# Mutating a minibinder against a YCII-related protein

The target was a YCII-related domain-containing protein from Cytophagales: MKNLLILLSFFLIGTACAQSPYTFVFLNKKPDADQLPKEEISKIMEGHMANIERLAKEGKLVAAGPFQGGGGIFILKTSNVEEAKTWLSTDPGIKAKRWDVELYLYKPRQGSVCAVSEPYEMVEYSFVRFDAVVSKFTASTYPQIIRKHDEYLKKLANTGNVVTEGIFGDHDGGILIMKGEVQRDIFETDPGVQEGLLELEIKKLYIAKGSFCEK

The starting design was a 72-residue minibinder: MSKESVLDAQLQQFVKFVRKWLKEDRDDDDDDDDNDDDIEDDILDKLQFFYAAVPRGADGREVRRRLLRLLR

Here is the predicted structure of the unmutated complex.
Amino acid sequence: MKNLLILLSFFLIGTACAQSPYTFVFLNKKPDADQLPKEEISKIMEGHMANIERLAKEGKLVAAGPFQGGGGIFILKTSNVEEAKTWLSTDPGIKAKRWDVELYLYKPRQGSVCAVSEPYEMVEYSFVRFDAVVSKFTASTYPQIIRKHDEYLKKLANTGNVVTEGIFGDHDGGILIMKGEVQRDIFETDPGVQEGLLELEIKKLYIAKGSFCEK
Amino acid sequence: MSKESVLDAQLQQFVKFVRKWLKEDRDDDDDDDDNDDDIEDDILDKLQFFYAAVPRGADGREVRRRLLRLLR
Repeated sequence: MKNLLILLSFFLIGTACAQSPYTFVFLNKKPDADQLPKEEISKIMEGHMANIERLAKEGKLVAAGPFQGGGGIFILKTSNVEEAKTWLSTDPGIKAKRWDVELYLYKPRQGSVCAVSEPYEMVEYSFVRFDAVVSKFTASTYPQIIRKHDEYLKKLANTGNVVTEGIFGDHDGGILIMKGEVQRDIFETDPGVQEGLLELEIKKLYIAKGSFCEK
Repeated sequence: MSKESVLDAQLQQFVKFVRKWLKEDRDDDDDDDDNDDDIEDDILDKLQFFYAAVPRGADGREVRRRLLRLLR
């Protein structure tokens, strides 16, 4: 009788699930995008800004920022990529196909994503994207190499310069955001990059400080 | 602090970063006779992602107008 009550108590302990509440959105620059009259571009811009403010007020858009070379990112508070597409469908800039849009289920591992309140302090971070090269993947080697890549990122975190990092989907690449300038050569010994399973893209991101819950 | 004062400060910070980025891009390329009028288009293009820094309730026309005034 007493042991049964103890076992029932253990079954009442809720699971604290690791949460992946985000869709990561790349809005990629289109070279020579449609040449529209300036008045039409201005109306699209006004509607785009209003749509982004609405999504932020509704708690749907958590973070956003441009890249130096063009384009930028949104981070949406949903783990459902199809729901994220629906939320973006009201954006006049997306309707007008101003960008090439990519959406990924995003699972932060170090750091997180936070909505920042006014007044904002804007910062420049180095944004590193790891693109998975699925055509080079083998079932026997990909998991081993990706584990070594993950160990490499944990060592980078010990430098104190990692703001956040996370993965797309079931580890179909991911991102790393760092303070300061990041040179490609710091990844020469990353096994994922060495084996050609992860391709590297490095950009400068302008974003509100605290968007990754960092101090 | 007024919403207009916050908007001006955030747009000034934004313009400063975009000017820095455009200068860095020119230094990486051979400097052809680029027209500085392109800076307005590049700034407006990047403004599309600057909403975390825009005060709530700012009208997109007013943000654009204030930005263009800062570029003069």

The site combined a helical face of the target (Met45, Met49, Ile52), strands (Gly65 to Phe67, Phe74, Met122, Glu124, Tyr206) and loops (Gln68, Tyr120). The binder met it mainly through helix 1, carrying Trp21, and helix 2, carrying Phe49. All structures and binding outcomes here were computed, not measured.

## Step 1: p.Tyr51Phe and p.Ala52Leu

With p.Tyr51Phe and p.Ala52Leu, the binder was predicted to perform about like the starting design, which was retained. In helix 2, Tyr51 had packed against target Ile52, while Ala52 grazed target Tyr120 and Ala208. The variant could not be placed reliably, so contacts did not explain the tie.

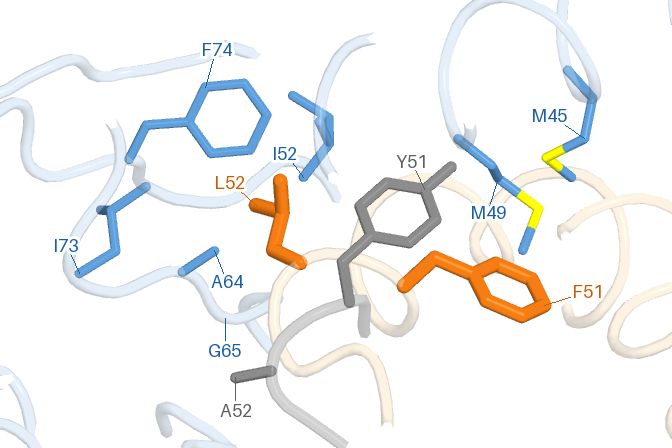
p.Tyr51Phe and p.Ala52Leu overlaid on the earlier pose near target Met49, Ile52 and Phe74, with old side chains gray, new ones orange and target residues blue. Here and below, any dashes link polar atoms that lie close in one sampled model; the discussion ignores those that don't recur across predictions.

## Step 2: p.Phe17Thr and p.Gly60Pro

Once p.Phe17Thr and p.Gly60Pro were included, the binder was expected to outbind the starting design, and both were kept. Thr17 preserved helix 1's packing on target Tyr206. In helix 3, Pro60 reached target Met49, where glycine had made no steady contact. Added packing and a stiffer backbone may have outweighed binder Gln13 losing target Met122.

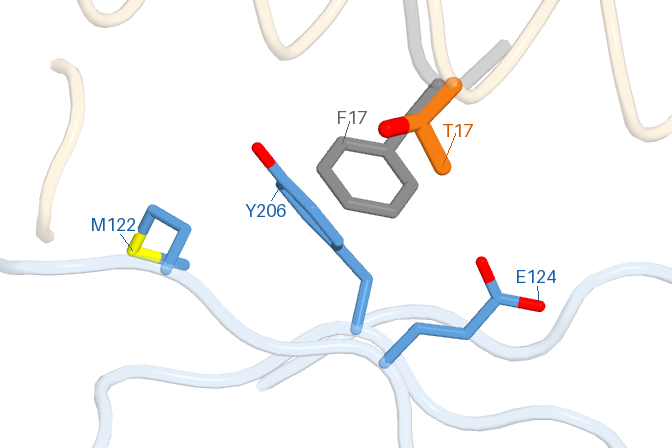
p.Phe17Thr beside target Met122, Glu124 and Tyr206.

## Step 3: p.Lys46Val and p.Phe50Leu

These helix 2 mutations, p.Lys46Val and p.Phe50Leu, severely impaired predicted binding and were dropped. Lys46 had lain against target Pro66 and Gln68, hydrogen-bonding to the latter's backbone, and Phe50 against target Met122 and Tyr206. No dependable pose emerged. Valine cannot make that bond and leucine offers less surface, so either could have been responsible.

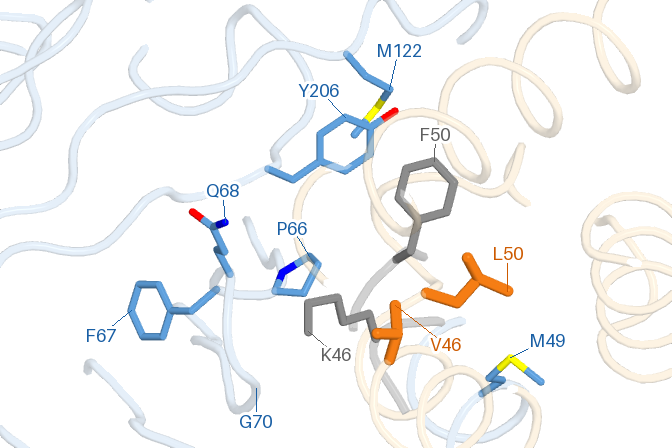
p.Lys46Val and p.Phe50Leu with target Pro66, Gln68, Met122 and Tyr206.

## Step 4: p.Trp21Arg and p.Asp41Glu

Incorporating p.Trp21Arg and p.Asp41Glu sharply reduced predicted affinity, and neither was kept. Trp21 had nestled among target Phe67, Gln68, Glu124 and Lys204 to Tyr206, hydrogen-bonding to Gln68 and Glu124. Asp41 in helix 2 had no steady partner. The variant's placement was uncertain, but the missing indole ring was the likelier cause.

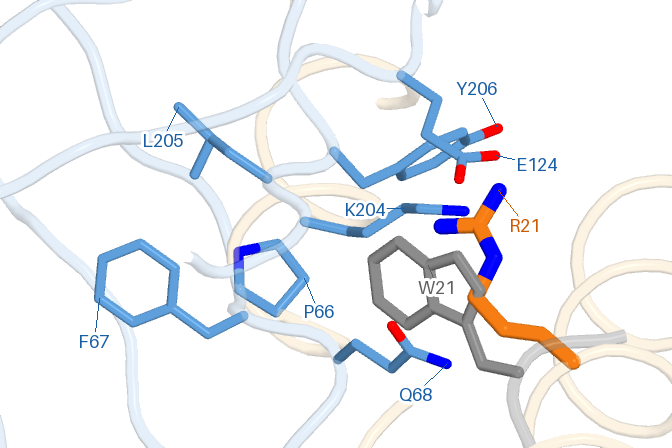
p.Trp21Arg overlaid on the earlier pose among target Phe67, Gln68, Glu124 and Tyr206.

## Step 5: p.Tyr51Asn and p.Pro60Gly

Placed in the best design so far, p.Tyr51Asn and p.Pro60Gly seemed strongly unfavorable to modelled binding and were discarded. Tyr51 had by then been resting on target Ala56, Ala63 and Ala64, and Pro60 on target Met49. Both mutations removed nonpolar surface, which may explain why no convincing complex formed.

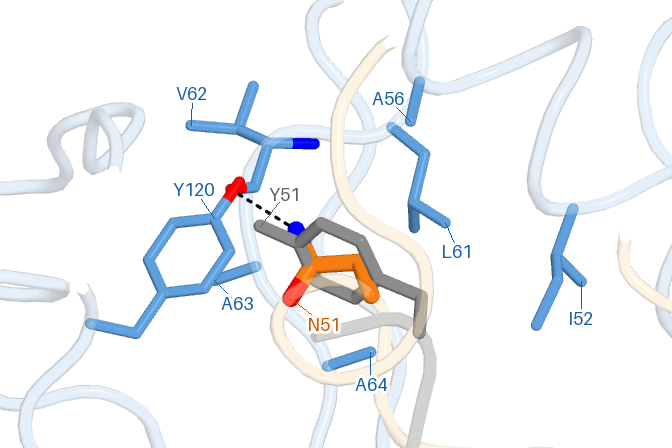
p.Tyr51Asn near target Ile52, Ala56, Ala63 and Ala64.

## Step 6: p.Trp21Phe and p.Ala52Leu

With p.Trp21Phe and p.Ala52Leu, the binder was predicted to fall far short of the best design so far, which stood. Its pose was unresolved. Phenylalanine kept an aromatic ring but lacked the NH that Trp21 could donate to target Glu124. Leucine also added bulk where Ala52 had touched target Tyr120 and Met122.

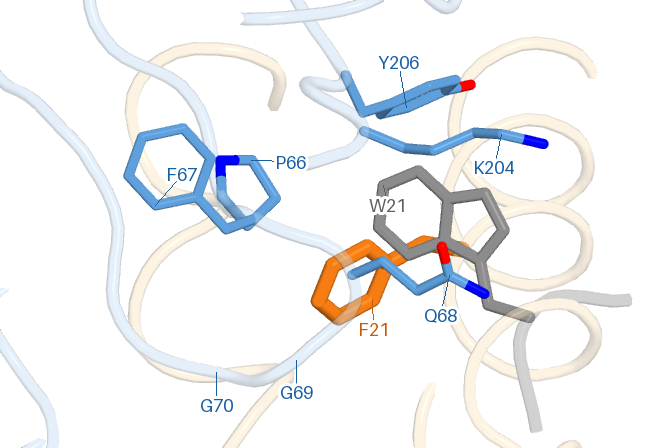
p.Trp21Phe overlaid on the earlier pose near target Phe67, Gln68, Lys204 and Tyr206.

## Step 7: p.Val6Glu and p.Lys20Arg

With p.Val6Glu and p.Lys20Arg in helix 1, the binder was expected to outbind the best design so far, and replaced it. Arg20 kept lysine's salt bridge to target Glu124. Glu6 approached the like-charged target Glu118, where valine had made no steady contact, hardly an obvious benefit. The gain may have come from resettling: binder Gln13, Tyr51 and Val54 picked up target Met122, Met49 and Tyr120, respectively, though other packing was lost.

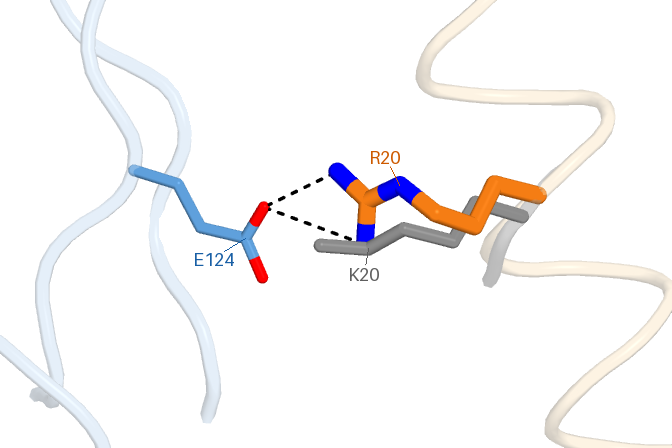
p.Lys20Arg beside target Glu124.

## Step 8: p.Trp21Met and p.Ala52Leu

Introducing p.Trp21Met and p.Ala52Leu greatly impaired predicted binding, and both were set aside. No trustworthy pose was found. Flexible methionine probably could not replace tryptophan's broad ring and hydrogen bond. However, Ala52 had been sitting against target Ile52, so crowding by leucine remained possible, despite the tie in step 1.

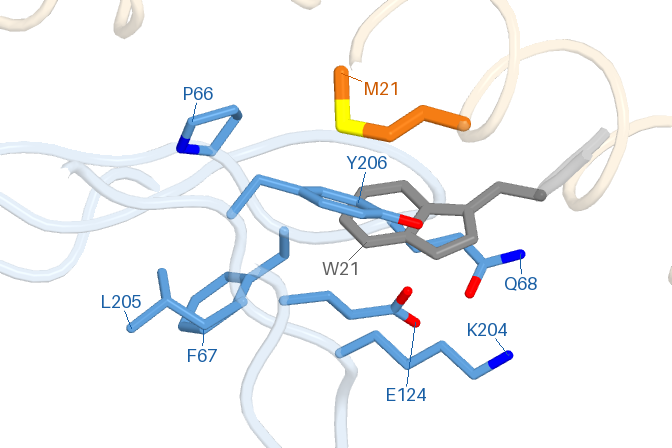
p.Trp21Met among target Phe67, Gln68, Glu124 and Tyr206.

## Step 9: p.Gln48Gly and p.Arg56Thr

Incorporating p.Gln48Gly and p.Arg56Thr greatly boosted predicted affinity, and both were carried forward. In helix 2, Gln48 had packed on target His48 and Trp99, whereas glycine only brushed His48, Met49 and Ile52. In the following loop, Thr56 merely skimmed target Tyr120, on which arginine had rested. Binder Pro55 now packed on Tyr120 and hydrogen-bonded to it through its backbone. Shedding bulk may have let the loop seat better.

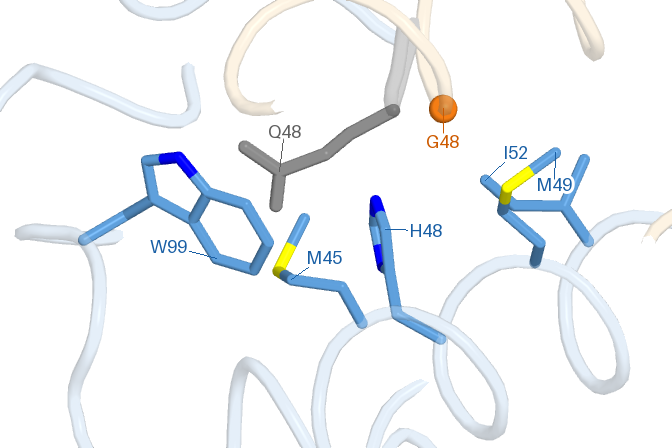
p.Gln48Gly facing target His48, Met49, Ile52 and Trp99.

## Step 10: p.Thr17Pro and p.Arg61Leu

The pair p.Thr17Pro and p.Arg61Leu appeared highly unfavorable to modelled binding and was rejected. Thr17 had touched target Tyr206, and Arg61 in helix 3 had formed a salt bridge with target Glu46. The variant had no reliable placement. Proline probably disrupted helix 1, and leucine could not pair with the acid.

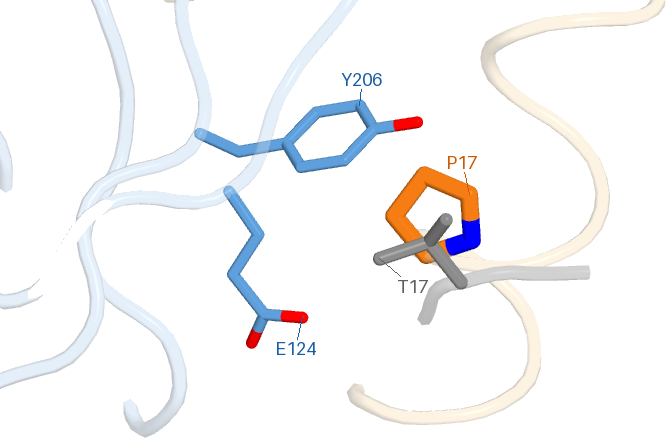
p.Thr17Pro near target Glu124 and Tyr206.

## Step 11: p.Leu47Arg and p.Pro55Gly

Carrying p.Leu47Arg and p.Pro55Gly, the binder was predicted to underperform the best design so far by a wide margin, and was abandoned. Its docking was uncertain. Arginine put a charge where Leu47 in helix 2 had met the nonpolar target Met49. Glycine removed the ring that lay on target Tyr120 and probably loosened the loop.

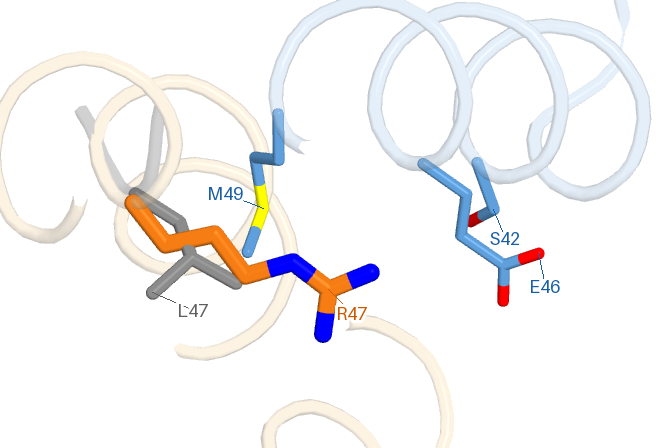
p.Leu47Arg near target Ser42, Glu46 and Met49.

## Step 12: p.Thr56Ile and p.Arg64Tyr

With p.Thr56Ile and p.Arg64Tyr included, the binder was expected to bind far more weakly, so neither stayed. Tyr64 in helix 3 kept arginine's hydrogen bond to target Ser42 and added packing there and on Glu46 and Met49. Ile56 moved to target Lys57, while binder Val54 lost target Tyr120 and Met122, and Pro55 lost its hydrogen bond. The new contacts apparently could not compensate for a displaced loop.

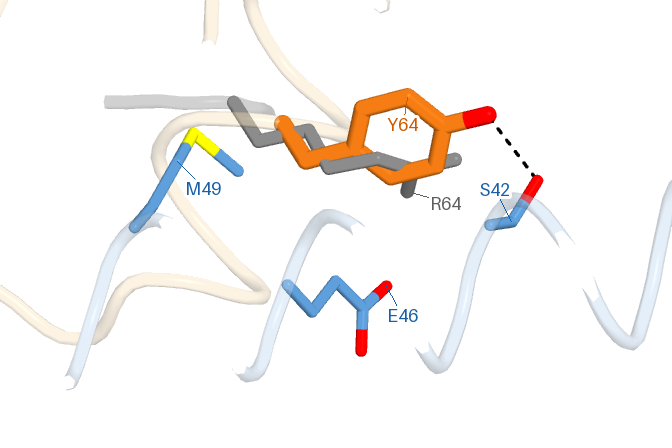
p.Arg64Tyr beside target Ser42, Glu46 and Met49.

## Step 13: p.Tyr51Asn and p.Ala53Leu

Changing helix 2 by p.Tyr51Asn and p.Ala53Leu heavily impaired predicted binding, and both were dropped. Tyr51 had covered target Met49, Ile52 and Glu53, but asparagine scarcely reached Ile52. Ala53 had lightly touched target Ala64, Gly65, Met122 and Ala208. Leucine packed on Met122, perhaps as a wedge, since binder Val54 lost that contact and both Gln10 and Pro55 lost hydrogen bonds to target Tyr120.

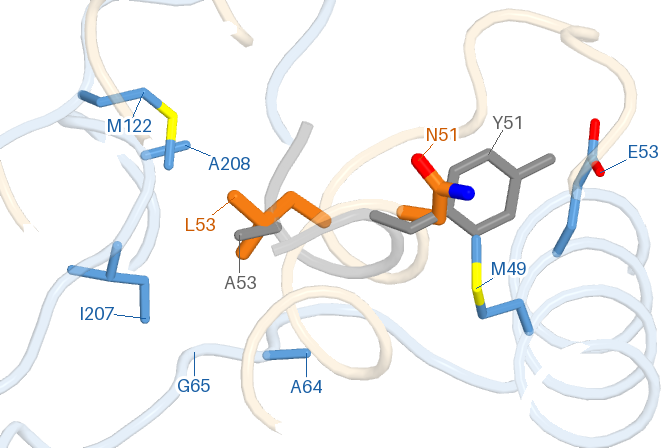
p.Tyr51Asn and p.Ala53Leu with target Met49, Glu53, Met122 and Ala208.

## Step 14: p.Glu6Met and p.Pro60Val

Incorporating p.Glu6Met and p.Pro60Val reduced predicted affinity, and they were not kept. Glu6 had by then been hydrogen-bonding to the backbone of target Tyr120, whereas methionine just grazed Pro119. Val60 kept proline's contact with target Met49 but not Glu53. Binder Gln10 also lost its bond to Tyr120, suggesting a looser helix 1.

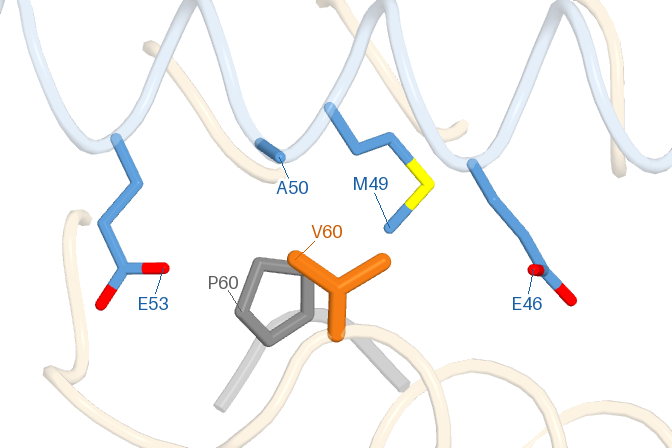
p.Pro60Val near target Met49, Ala50 and Glu53.

## Step 15: p.Gln10Leu and p.Gln13Gly

In helix 1, p.Gln10Leu and p.Gln13Gly seemed favorable to modelled binding and were adopted. The glutamines had hydrogen-bonded to the backbones of target Tyr120 and Met122, respectively. Leu10 instead packed on Tyr120, and Gly13 hardly touched target Tyr206. Binder Phe50 gained target Met122, and Ala52 gained target Ile52 and Phe74, so closer nonpolar packing may have outweighed the lost bonds.

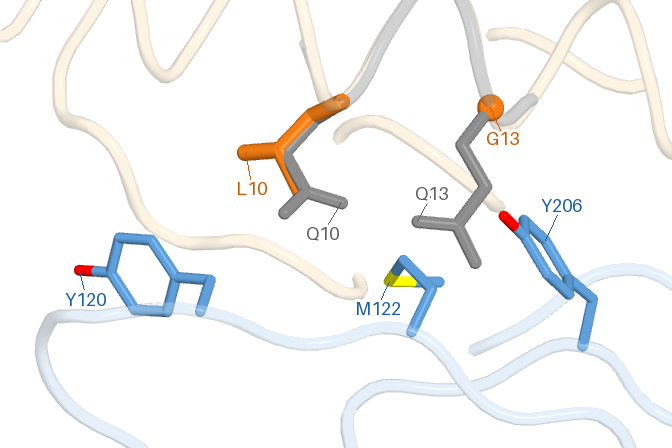
p.Gln10Leu and p.Gln13Gly beside target Tyr120, Met122 and Tyr206.

## Step 16: p.Asp41Gly and p.Ala53Val

With p.Asp41Gly and p.Ala53Val, the binder was predicted to trail the best design so far badly, and both were discarded. Glycine removed a salt bridge that Asp41 had formed with target Lys38. Val53 pressed on target Ala208, which alanine had only grazed, while binder Tyr51, Ala52 and Val54 lost target Ile52, Phe74 and Met122, respectively. As in step 13, extra bulk may have propped the binder away.

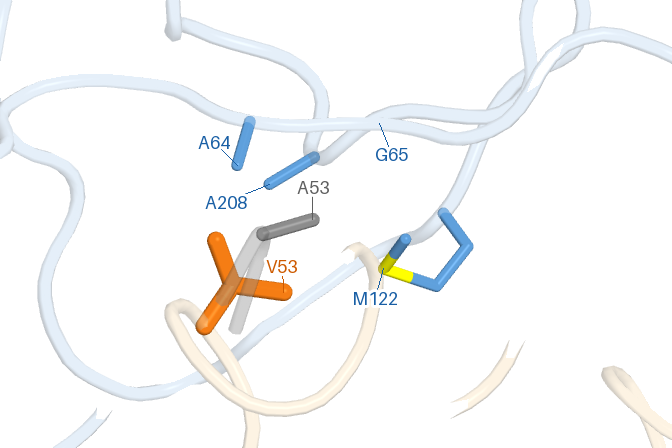
p.Ala53Val among target Ala64, Gly65, Met122 and Ala208.

## What the target wanted from a binder

The overall best design came from step 15: MSKESELDALLQGFVKTVRRWLKEDRDDDDDDDDNDDDIEDDILDKLGFFYAAVPTGADPREVRRRLLRLLR

It combined the mutations of steps 2, 7, 9 and 15, had a confidently modelled interface, and was predicted to bind far better than the starting design.

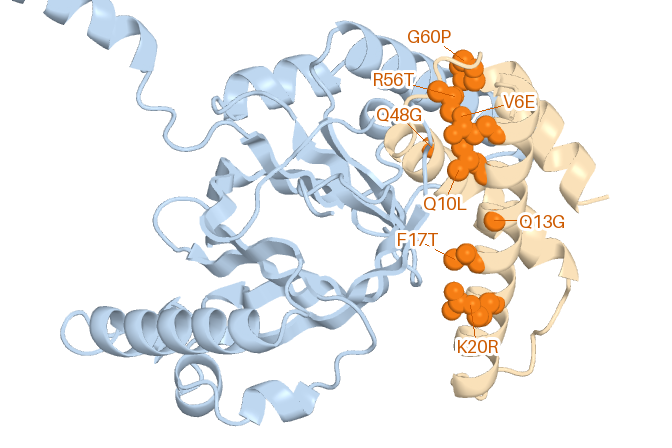
The final complex, with the target pale blue, the binder pale orange and side chains differing from the start as orange spheres.

Mutations always came in pairs, so individual preferences remained inferences. In binder helix 1, the predictions favored Trp21 against target Phe67, Gln68 and Tyr206, a basic residue at 20 for target Glu124, and Glu6 and Leu10 beside target Tyr120.

In helix 2, they favored Lys46 reaching the backbone of target Gln68, nonpolar Leu47 on target Met49, and aromatic rings at 50 and 51. Binder Phe49 packed extensively among target Leu27, Pro66, Phe74 and Trp99, but was never varied. Small side chains suited binder positions 13, 48, 53 and 56. Beyond helix 2, the models favored Val54 and Pro55 on target Tyr120, and Pro60 on target Met49.

The predictions argued against replacing binder Trp21, putting asparagine at 51 or proline within helix 1, enlarging Ala53, and adding contacts at the cost of the loop's hold on target Tyr120.